The target is a bacterial protein of the aspartate/glutamate racemase family. Its site includes an exposed strand edge at the N-terminal end, a neighbouring helix with both nonpolar and acidic side chains, and a C-terminal stretch bearing aromatic rings.

Target sequence: MLEDCRQIAGKTGMIVVGPCQASIETALRLGNTYSVIIGQWQWKDQMIETIRKYGYDHQLASFRSIGMSVPEMVANPAEAEARILAESQAAVDDDKAEVIVLGCTLEIGFYRTVQASIGVPVVDPSIAALKSAEAAGDIRVRTGWGTSTRWGMEAPSDADMARFQILQTPYQFGGQIEVP

Starting design, a 67-residue minibinder: DPPTFLVRRRESGTRTLVVRVGDVTLFAVLDEKGEIVALAFSFSGPRDPRPSARRALEAVLRYVRRQ

The predicted pose of the binder on its target:
């Protein structure tokens, strides 16, 4: 999915930021080491591949799992939040993490609760993704720094784009709210 | 079943569309002309995000065309 978006970006010049990349790059502006708090160990495999691709593995202190699937976290959010807090504290105390990266956003603003309790920055992946995209977009509109169009970034043909069928599917919106 | 979204208007003149489908949230930054200049997304857990992410992207592209 992310790579598909980047191939389409070659035609439009739009910048595509992955959530793992966004979160860890944000964390590395805030400290020298970071730990990632995940729901289940299966999440680690995809994240570690991204971390290694960008060379951020040297500053990774640990992964810590709370042992809950997303459905379990939704069904029992108080337990999920308690385990996230506990594992975040342990990452600081035992793994020497200077920054915590949450592996998902269970509740907007929960990072503040953890941050206040453990005394280090806690990066929420949704905020990191949002602000990374906004920063990249702002920079693009002011400088023209879009994605490269050369070599591995060259756009697919128009025939290949049509095969993806991304632009042909009808759609309805569920709702729209403007925020000041 | 249809995705919901919100629009963040920003002092830079850009807009950010926030579109949520299932466990996937897509952030699309539009310039003043309504063209997408940046994308990011977030998702939770090991569930394959691709169907929901595709639906979120399609919703953004339809919004862009309606402008």
């Amino acid at each position: 999915m992310l790579e598909d978006c980047r191939q389409i970006a070659g035609k439009t010049g739009m910048i595509v930021v992955g959530p793992c990349q966004a979160s860890i790059e944000t964390a590395l502006r805030l400290g020298n080491t970071y730990s990632v708090i995940i729901g289940q160990w299966q999440w680690k495999d995809q994240m570690i591949e991204t971390i290694r691709k960008y060379g951020y593995d040297h500053q990774l202190a640990s992964f810590r799992s709370i042992g809950m699937s997303v459905p379990e976290m939704v069904a029992n959010p108080a337990e999920a939040e308690a385990r996230i807090l506990a594992e975040s504290q342990a990452a600081v105390d035992d793994d020497k993490a200077e920054v915590i990266v949450l592996g998902c956003t269970l509740e907007i603003g929960f990072y503040r609760t953890v941050q206040a309790s453990i005394g280090v920055p806690v990066v929420d992946p949704s905020i990191a993704a949002l602000k990374s995209a906004e920063a990249a977009g702002d920079i693009r509109v002011r400088t023209g720094w879009g994605t490269s169009t050369r070599w591995g970034m060259e756009a697919p043909s128009d025939a290949d784009m049509a095969r993806f069928q991304i632009l042909q599917t009808p759609y309805q919106f569920g709702g729209q709210i403007e925020v000041p | 079943d249809p995705p919901t979204f919100l629009v963040r208007r920003r002092e830079s003149g850009t807009r950010t569309l926030v579109v949520r489908v299932g466990d996937v949230t897509l952030f699309a930054v539009l310039d003043e002309k309504g063209e997408i200049v940046a994308l990011a997304f977030s998702f939770s857990g090991p569930r394959d995000p691709r169907p929901s992410a595709r639906r979120a992207l399609e919703a953004v592209l339809r919004y862009v065309r309606r402008q």

At the start, the binder's fourth strand pairs with target Ile15 and Val17, its sheet covers the target helix from Ser126 to Val141, and its own helix lies near target Tyr171 and Phe173. All structures and binding effects here come from computation, not experiment. Every swap is made in the binder, and each variant is compared with the parent sequence, the best design up to that point.

What happens with tryptophan in place of Phe41 and arginine in place of Ser44?

Result: A predicted gain, and this variant becomes the parent sequence. On the fourth strand, Phe41 touches target Leu2 and Pro19; tryptophan keeps both and adds Met1, Val16 and Gly18. In the following loop, Arg44 reaches target Val70, whereas serine meets Cys104. The broader ring plausibly covers more nonpolar surface, though either swap could contribute.

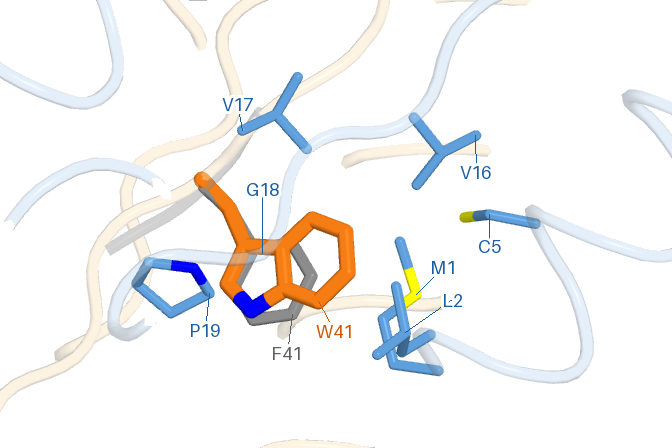
Tryptophan in place of Phe41 near target Met1, Leu2, Val16 and Pro19, with the old side chain gray, the new one orange and target residues blue. The close-ups each come from a single predicted structure, whose polar contacts are dashed; the description keeps to bonds found in a majority of the models.

How does the design fare with leucine in place of Ala40 and asparagine in place of Arg62?

Result: The predicted loss is large. Leu40 adds target Ser132 and Ala133 to alanine's contacts with Val17 and Ala129, but nearby binder Ser42 loses its hydrogen bond to target Ser126, so the extra bulk may crowd the strand. On the binder's helix, Asn62 lacks arginine's hydrogen bond to the backbone of target Thr169.

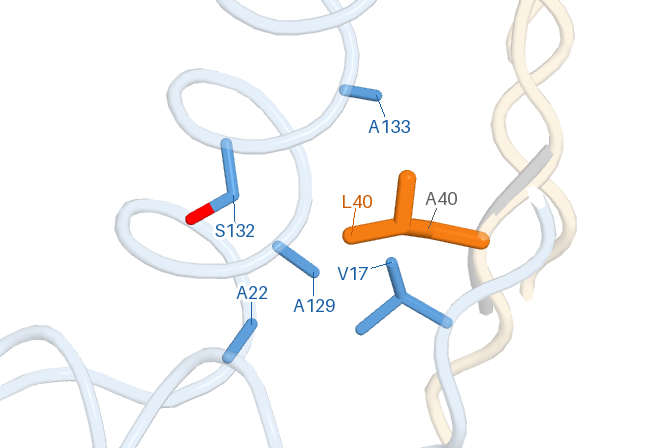
Leucine in place of Ala40, with target Val17, Ala129, Ser132 and Ala133.

What about serine in place of Gly45 and alanine in place of Arg62?

Result: Predicted binding is about unchanged, and the parent sequence stays. Loop residue Ser45 rests against target Val70, which glycine only grazes. Ala62 still meets target Phe173 but gives up the bond to Thr169. That bond thus seems dispensable, unless the serine compensates.

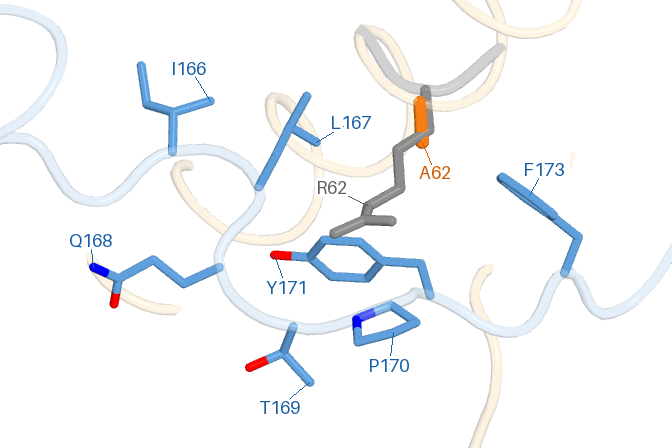
Alanine in place of Arg62, with target Thr169, Tyr171 and Phe173.

What follows from leucine in place of Ala38 and leucine in place of Glu58?

Result: This pair brings a large predicted loss. The binder can no longer be placed reliably, so the new contacts are unknown. In the parent sequence, Ala38 on the fourth strand sits against target Ala133 and Ala136, probably with little spare room. Helix residue Glu58 hydrogen-bonds to target Tyr171, which a leucine side chain cannot do.

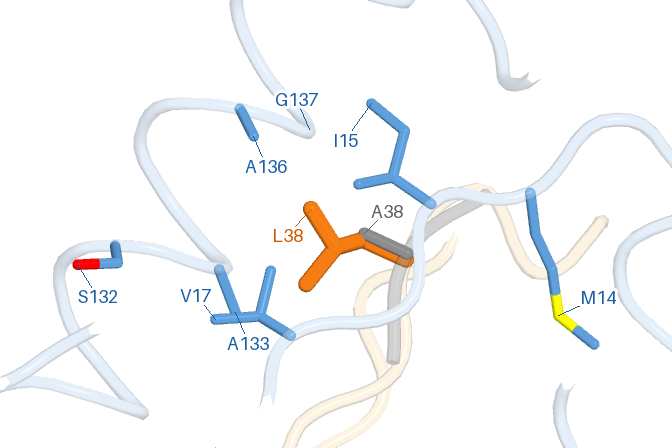
Leucine in place of Ala38, with target Ile15, Ala133 and Ala136.

What is the effect of histidine in place of Arg8, arginine in place of both Ile36 and Leu57, and aspartate in place of Tyr63?

Result: A large predicted loss, with the binder shifting position. On the first strand, His8 loses arginine's salt bridge to target Glu134, and loop residue Arg36 only brushes target Met14, where isoleucine makes firm contact. In the helix, Arg57 touches target Met1 and Cys5, while Asp63, like the tyrosine, contributes little. The lost charge pair and nonpolar contact are both plausible causes.

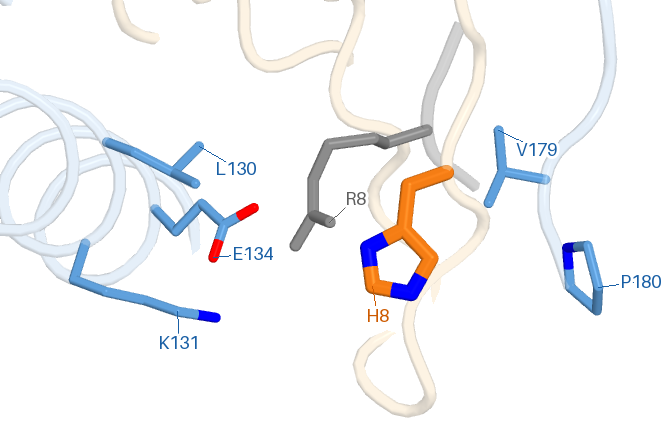
Histidine in place of Arg8, with target Leu130, Lys131 and Glu134.

How does the binder respond to tyrosine in place of Thr16 and tryptophan in place of Ala38?

Result: Again the predicted loss is large, and no dependable binding arrangement emerges. Thr16, on the second strand, hydrogen-bonds to target Glu134 in the parent sequence, so both swaps put big rings where small residues face the target helix. Both variants that enlarge Ala38 fare this way, which suggests a tight space, although neither changes it alone.

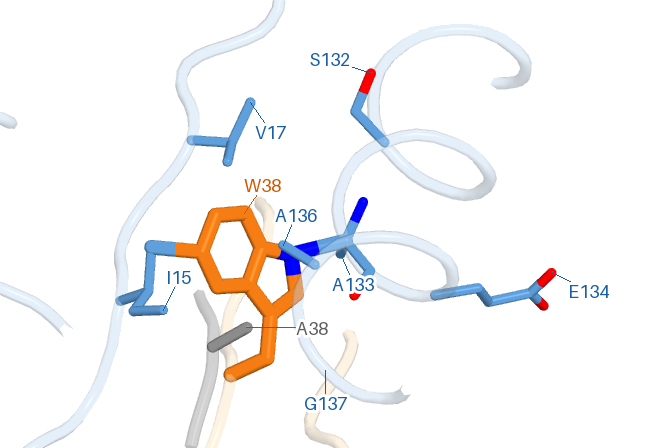
Tryptophan in place of Ala38, with target Ala133, Ala136 and Gly137.

What comes of arginine in place of Phe27 and lysine in place of Arg62?

Result: The model gives a large predicted loss. Phe27, on the third strand, lies across target Ser126, Ala129 and Leu130, and arginine retains only Leu130. Lys62 preserves the bond to target Thr169 and the contact with Phe173. Suspicion therefore falls mainly on trading a flat ring for a charged chain over a largely nonpolar patch.

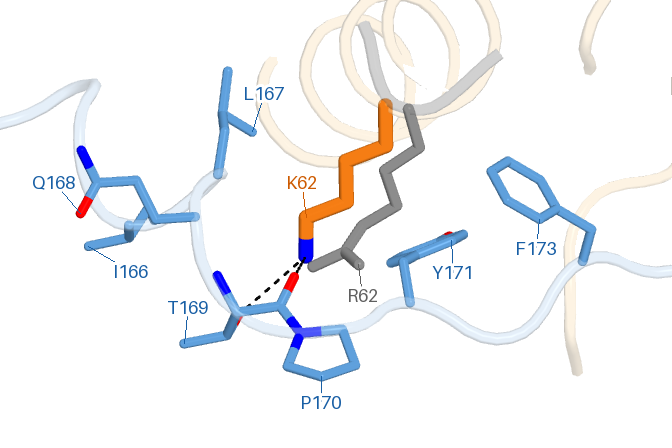
Lysine in place of Arg62, with target Leu167, Thr169 and Phe173.

What happens with isoleucine in place of both Arg8 and Trp41, alanine in place of Leu57 and leucine in place of Arg62?

Result: Together they cause a large predicted loss. Ile8 cannot form the salt bridge to target Glu134. Ile41 keeps target Met1 and forms a backbone bond to Val17, but loses Leu2, Val16, Gly18 and Pro19. Ala57 lets go of target Met1, and Leu62 lies against target Tyr171 and Phe173 without bonding to Thr169. No single swap can be blamed.

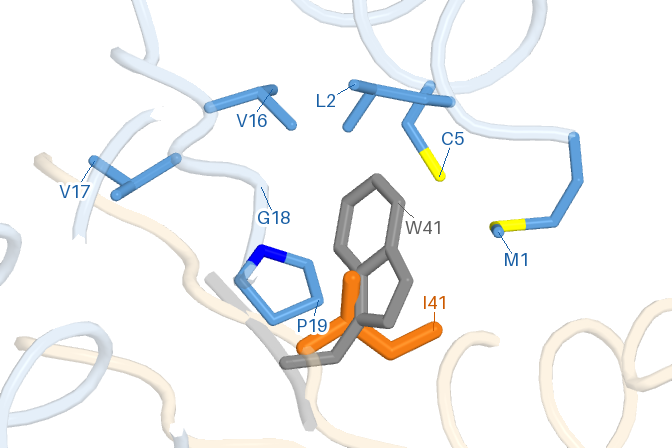
Isoleucine in place of Trp41, with target Met1, Leu2, Val17 and Pro19.

What about glutamate in place of Trp41 and tyrosine in place of Arg65?

Result: A predicted loss. Glu41 holds on to only Met1 and Pro19 of tryptophan's target partners, and brings a charge to a nonpolar surface. Near the end of the binder's helix, Arg65 merely skims target Leu167 and tyrosine finds no lasting partner, so the missing tryptophan is the likelier cause.

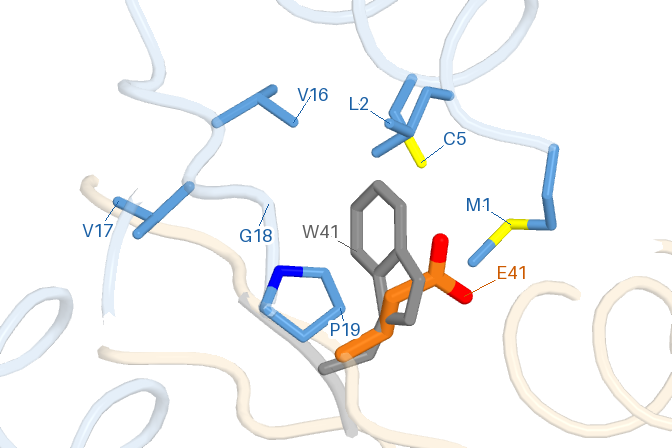
Glutamate in place of Trp41, with target Met1, Leu2 and Pro19.

How does a variant fare with isoleucine in place of Arg10, glycine in place of Ser12, glutamine in place of Arg62 and phenylalanine in place of Tyr63?

Result: The outcome is a predicted loss. Ile10, on the first strand, gives up salt bridges to target Glu134 and Asp138, and Gly12, in the next loop, loses a hydrogen bond to Asp138. Gln62 bonds to the target backbone at Thr169 and Tyr171, and Phe63 settles against target Phe173 and Gln176. These additions apparently do not offset leaving the acidic patch with fewer partners.

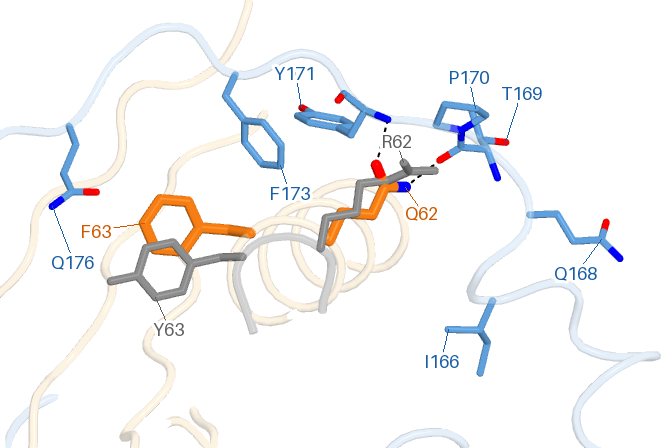
Glutamine in place of Arg62 and phenylalanine in place of Tyr63, with target Thr169, Tyr171, Phe173 and Gln176.

What follows from leucine in place of Phe27 and proline in place of Ala53?

Result: A large predicted loss follows. Leu27 keeps target Leu130 but loses Ser126 and Ala129, suggesting that being nonpolar is not enough here. Pro53 touches target Met1 as alanine does, but proline lacks a backbone hydrogen-bond donor and may also disturb the binder's helix.

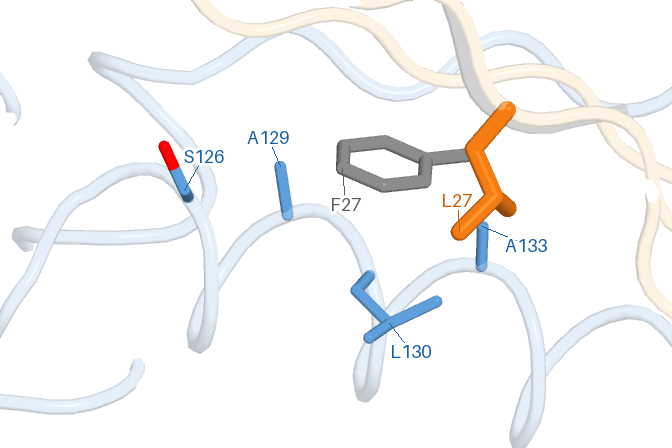
Leucine in place of Phe27, with target Ser126, Ala129 and Leu130.

What is the effect of leucine in place of Phe5 and histidine in place of Tyr63?

Result: There is no clear predicted change, so the parent sequence is retained. Phe5, on the first strand, touches target Phe173 and pairs its backbone with Ile177, while Tyr63 has only glancing contacts. Neither replacement engages the target consistently, suggesting that this edge of the interface matters little.

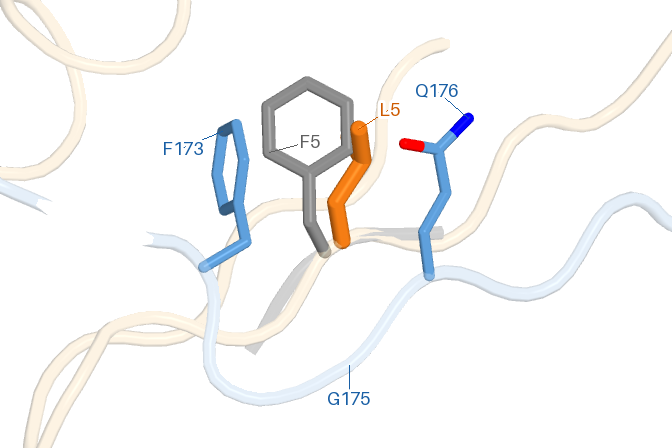
Leucine in place of Phe5, with target Phe173, Gly175 and Gln176.

What comes of isoleucine in place of Val37 and serine in place of Ala40?

Result: This variant earns a predicted gain and becomes the parent sequence. On the fourth strand, Ile37 keeps valine's backbone pairing with target Ile15 and its contacts with Gly137 and Arg140. Ser40 still touches target Ala129 and adds a hydrogen bond to the backbone of Val17. A small hydroxyl may suit a space too tight for leucine, though isoleucine could share the credit.

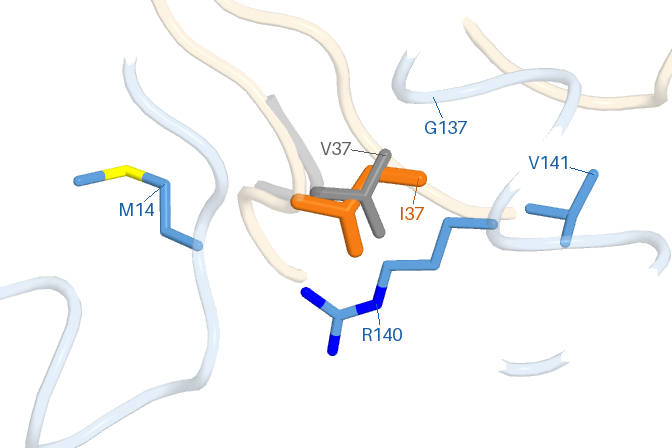
Isoleucine in place of Val37, with target Met14, Gly137 and Arg140.

How does the design respond to tryptophan in place of Phe27 and threonine in place of Ile36?

Result: It suffers a large predicted loss. Trp27 touches target Ser126 in addition to Ala129 and Leu130, and Thr36 still meets target Met14, so the contacts offer little explanation. The larger ring may fit awkwardly, or the more polar threonine may suit methionine less well.

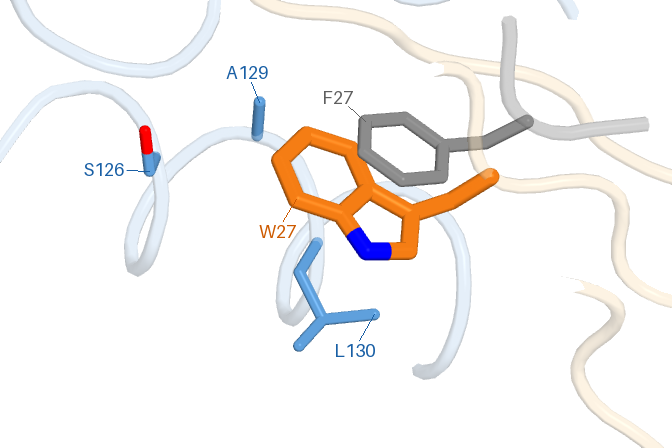
Tryptophan in place of Phe27, with target Ser126, Ala129 and Leu130.

What happens with serine in place of Ile37 and phenylalanine in place of Arg66?

Result: The pair gives a predicted loss. Ser37 keeps the strand pairing but exchanges snug contact with target Gly137 and Arg140 for hydrogen bonds. At the end of the helix, Phe66 loses arginine's contact with target Phe173. The new polar bonds may be a poor substitute for the surface isoleucine buries.

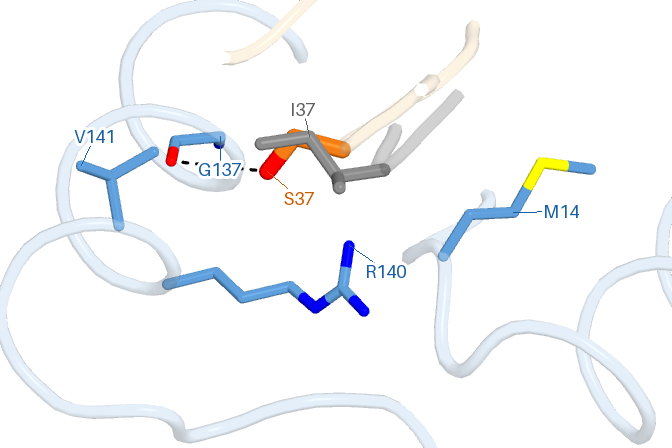
Serine in place of Ile37, with target Gly137, Arg140 and Val141.

What about phenylalanine in place of Leu57 and aspartate in place of Glu58?

Result: Predicted binding stays roughly level, and neither swap is kept. Leu57 now only grazes target Ile8, and phenylalanine finds no stable contact. The shorter Asp58 loses the hydrogen bond to target Tyr171, apparently at little cost.

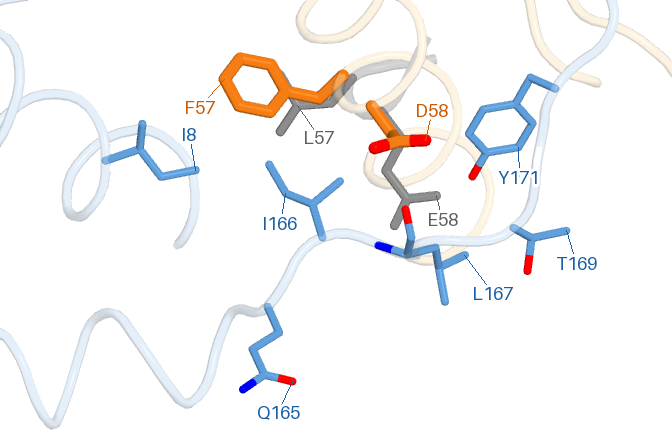
Phenylalanine in place of Leu57 and aspartate in place of Glu58, with target Ile8 and Tyr171.

What follows from glycine in place of Phe5 and serine in place of Ile36?

Result: A predicted loss. Gly5 loses contact with target Phe173 and Gln176 and backbone bonds to Gly175 and Ile177, while Ser36 hardly reaches target Met14. Since leucine at binder position 5 also loses its contacts without evident harm, likelier causes are glycine loosening the strand or the weaker contact with Met14.

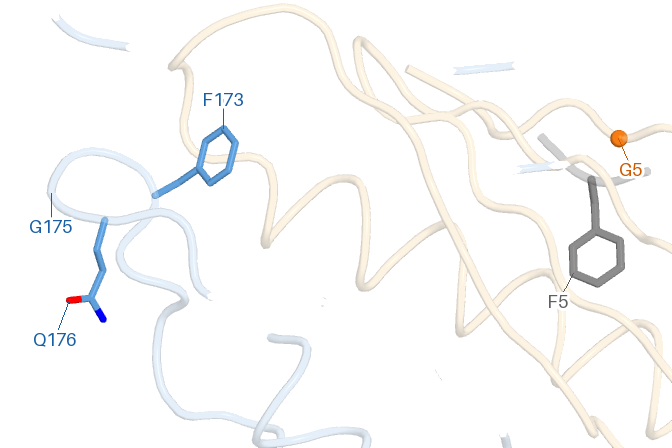
Glycine in place of Phe5, with target Phe173, Gly175 and Gln176.

How does a variant fare with methionine in place of Phe5, lysine in place of Arg50, phenylalanine in place of Leu57 and aspartate in place of Glu58?

Result: A predicted gain, and all four swaps are kept. Met5 gives up the contacts of Phe5, and Lys50, in the helix, brushes target Met1. Phe57 now lies against target Met1 and Cys5, and Asp58 touches target Tyr171 without a hydrogen bond. Those two swaps make no clear difference by themselves, so Met5 or Lys50 seems to be needed, perhaps helping the ring settle. The contacts do not show how.

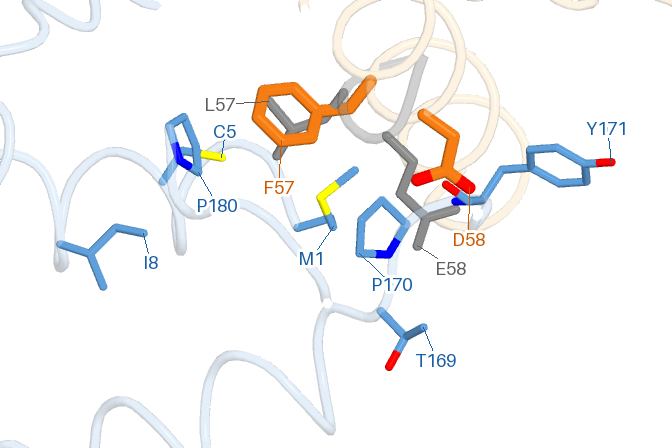
Phenylalanine in place of Leu57 and aspartate in place of Glu58, with target Met1, Cys5 and Tyr171.

This variant is the best overall, with a confidently modelled interface and a large predicted gain over the start. It carries Met5, Ile37, Ser40, Trp41, Arg44, Lys50, Phe57 and Asp58.

Final sequence: DPPTMLVRRRESGTRTLVVRVGDVTLFAVLDEKGEIIALSWSFRGPRDPKPSARRAFDAVLRYVRRQ

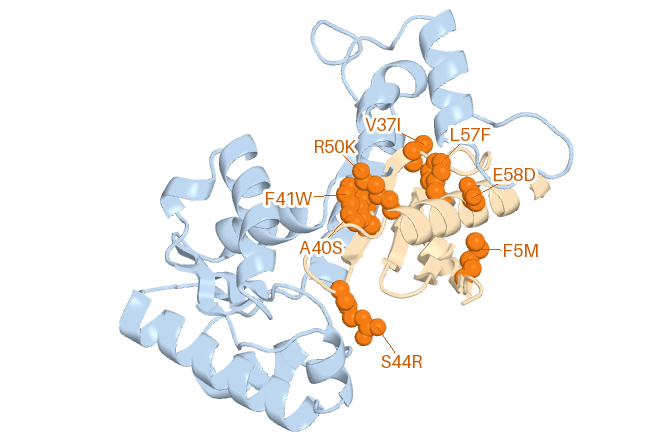
The whole final complex, with the target pale blue, the binder pale orange and side chains that differ from the start as orange spheres.

For this target, the predictions favor a binder strand paired with target Ile15 and Val17. Along it, they favor nonpolar side chains at binder positions 36 and 37, small ones at 38 and 40, with serine at 40 bonding to the target backbone, and tryptophan at 41 covering target Leu2 and Pro19. Facing the target helix, they favor binder Phe27 over Ala129 and Leu130, with binder Arg8, Arg10, Ser12 and Thr16 meeting the acidic Glu134 and Asp138. Contacts with the target's C-terminal stretch appear more negotiable.

The predictions argue against bulk at binder position 38 or 40, shrinking Trp41, replacing Phe27, putting polar residues at 36 or 37, and removing the acidic patch's partners. Because every variant combines swaps, these preferences remain inferences, strongest where several variants agree.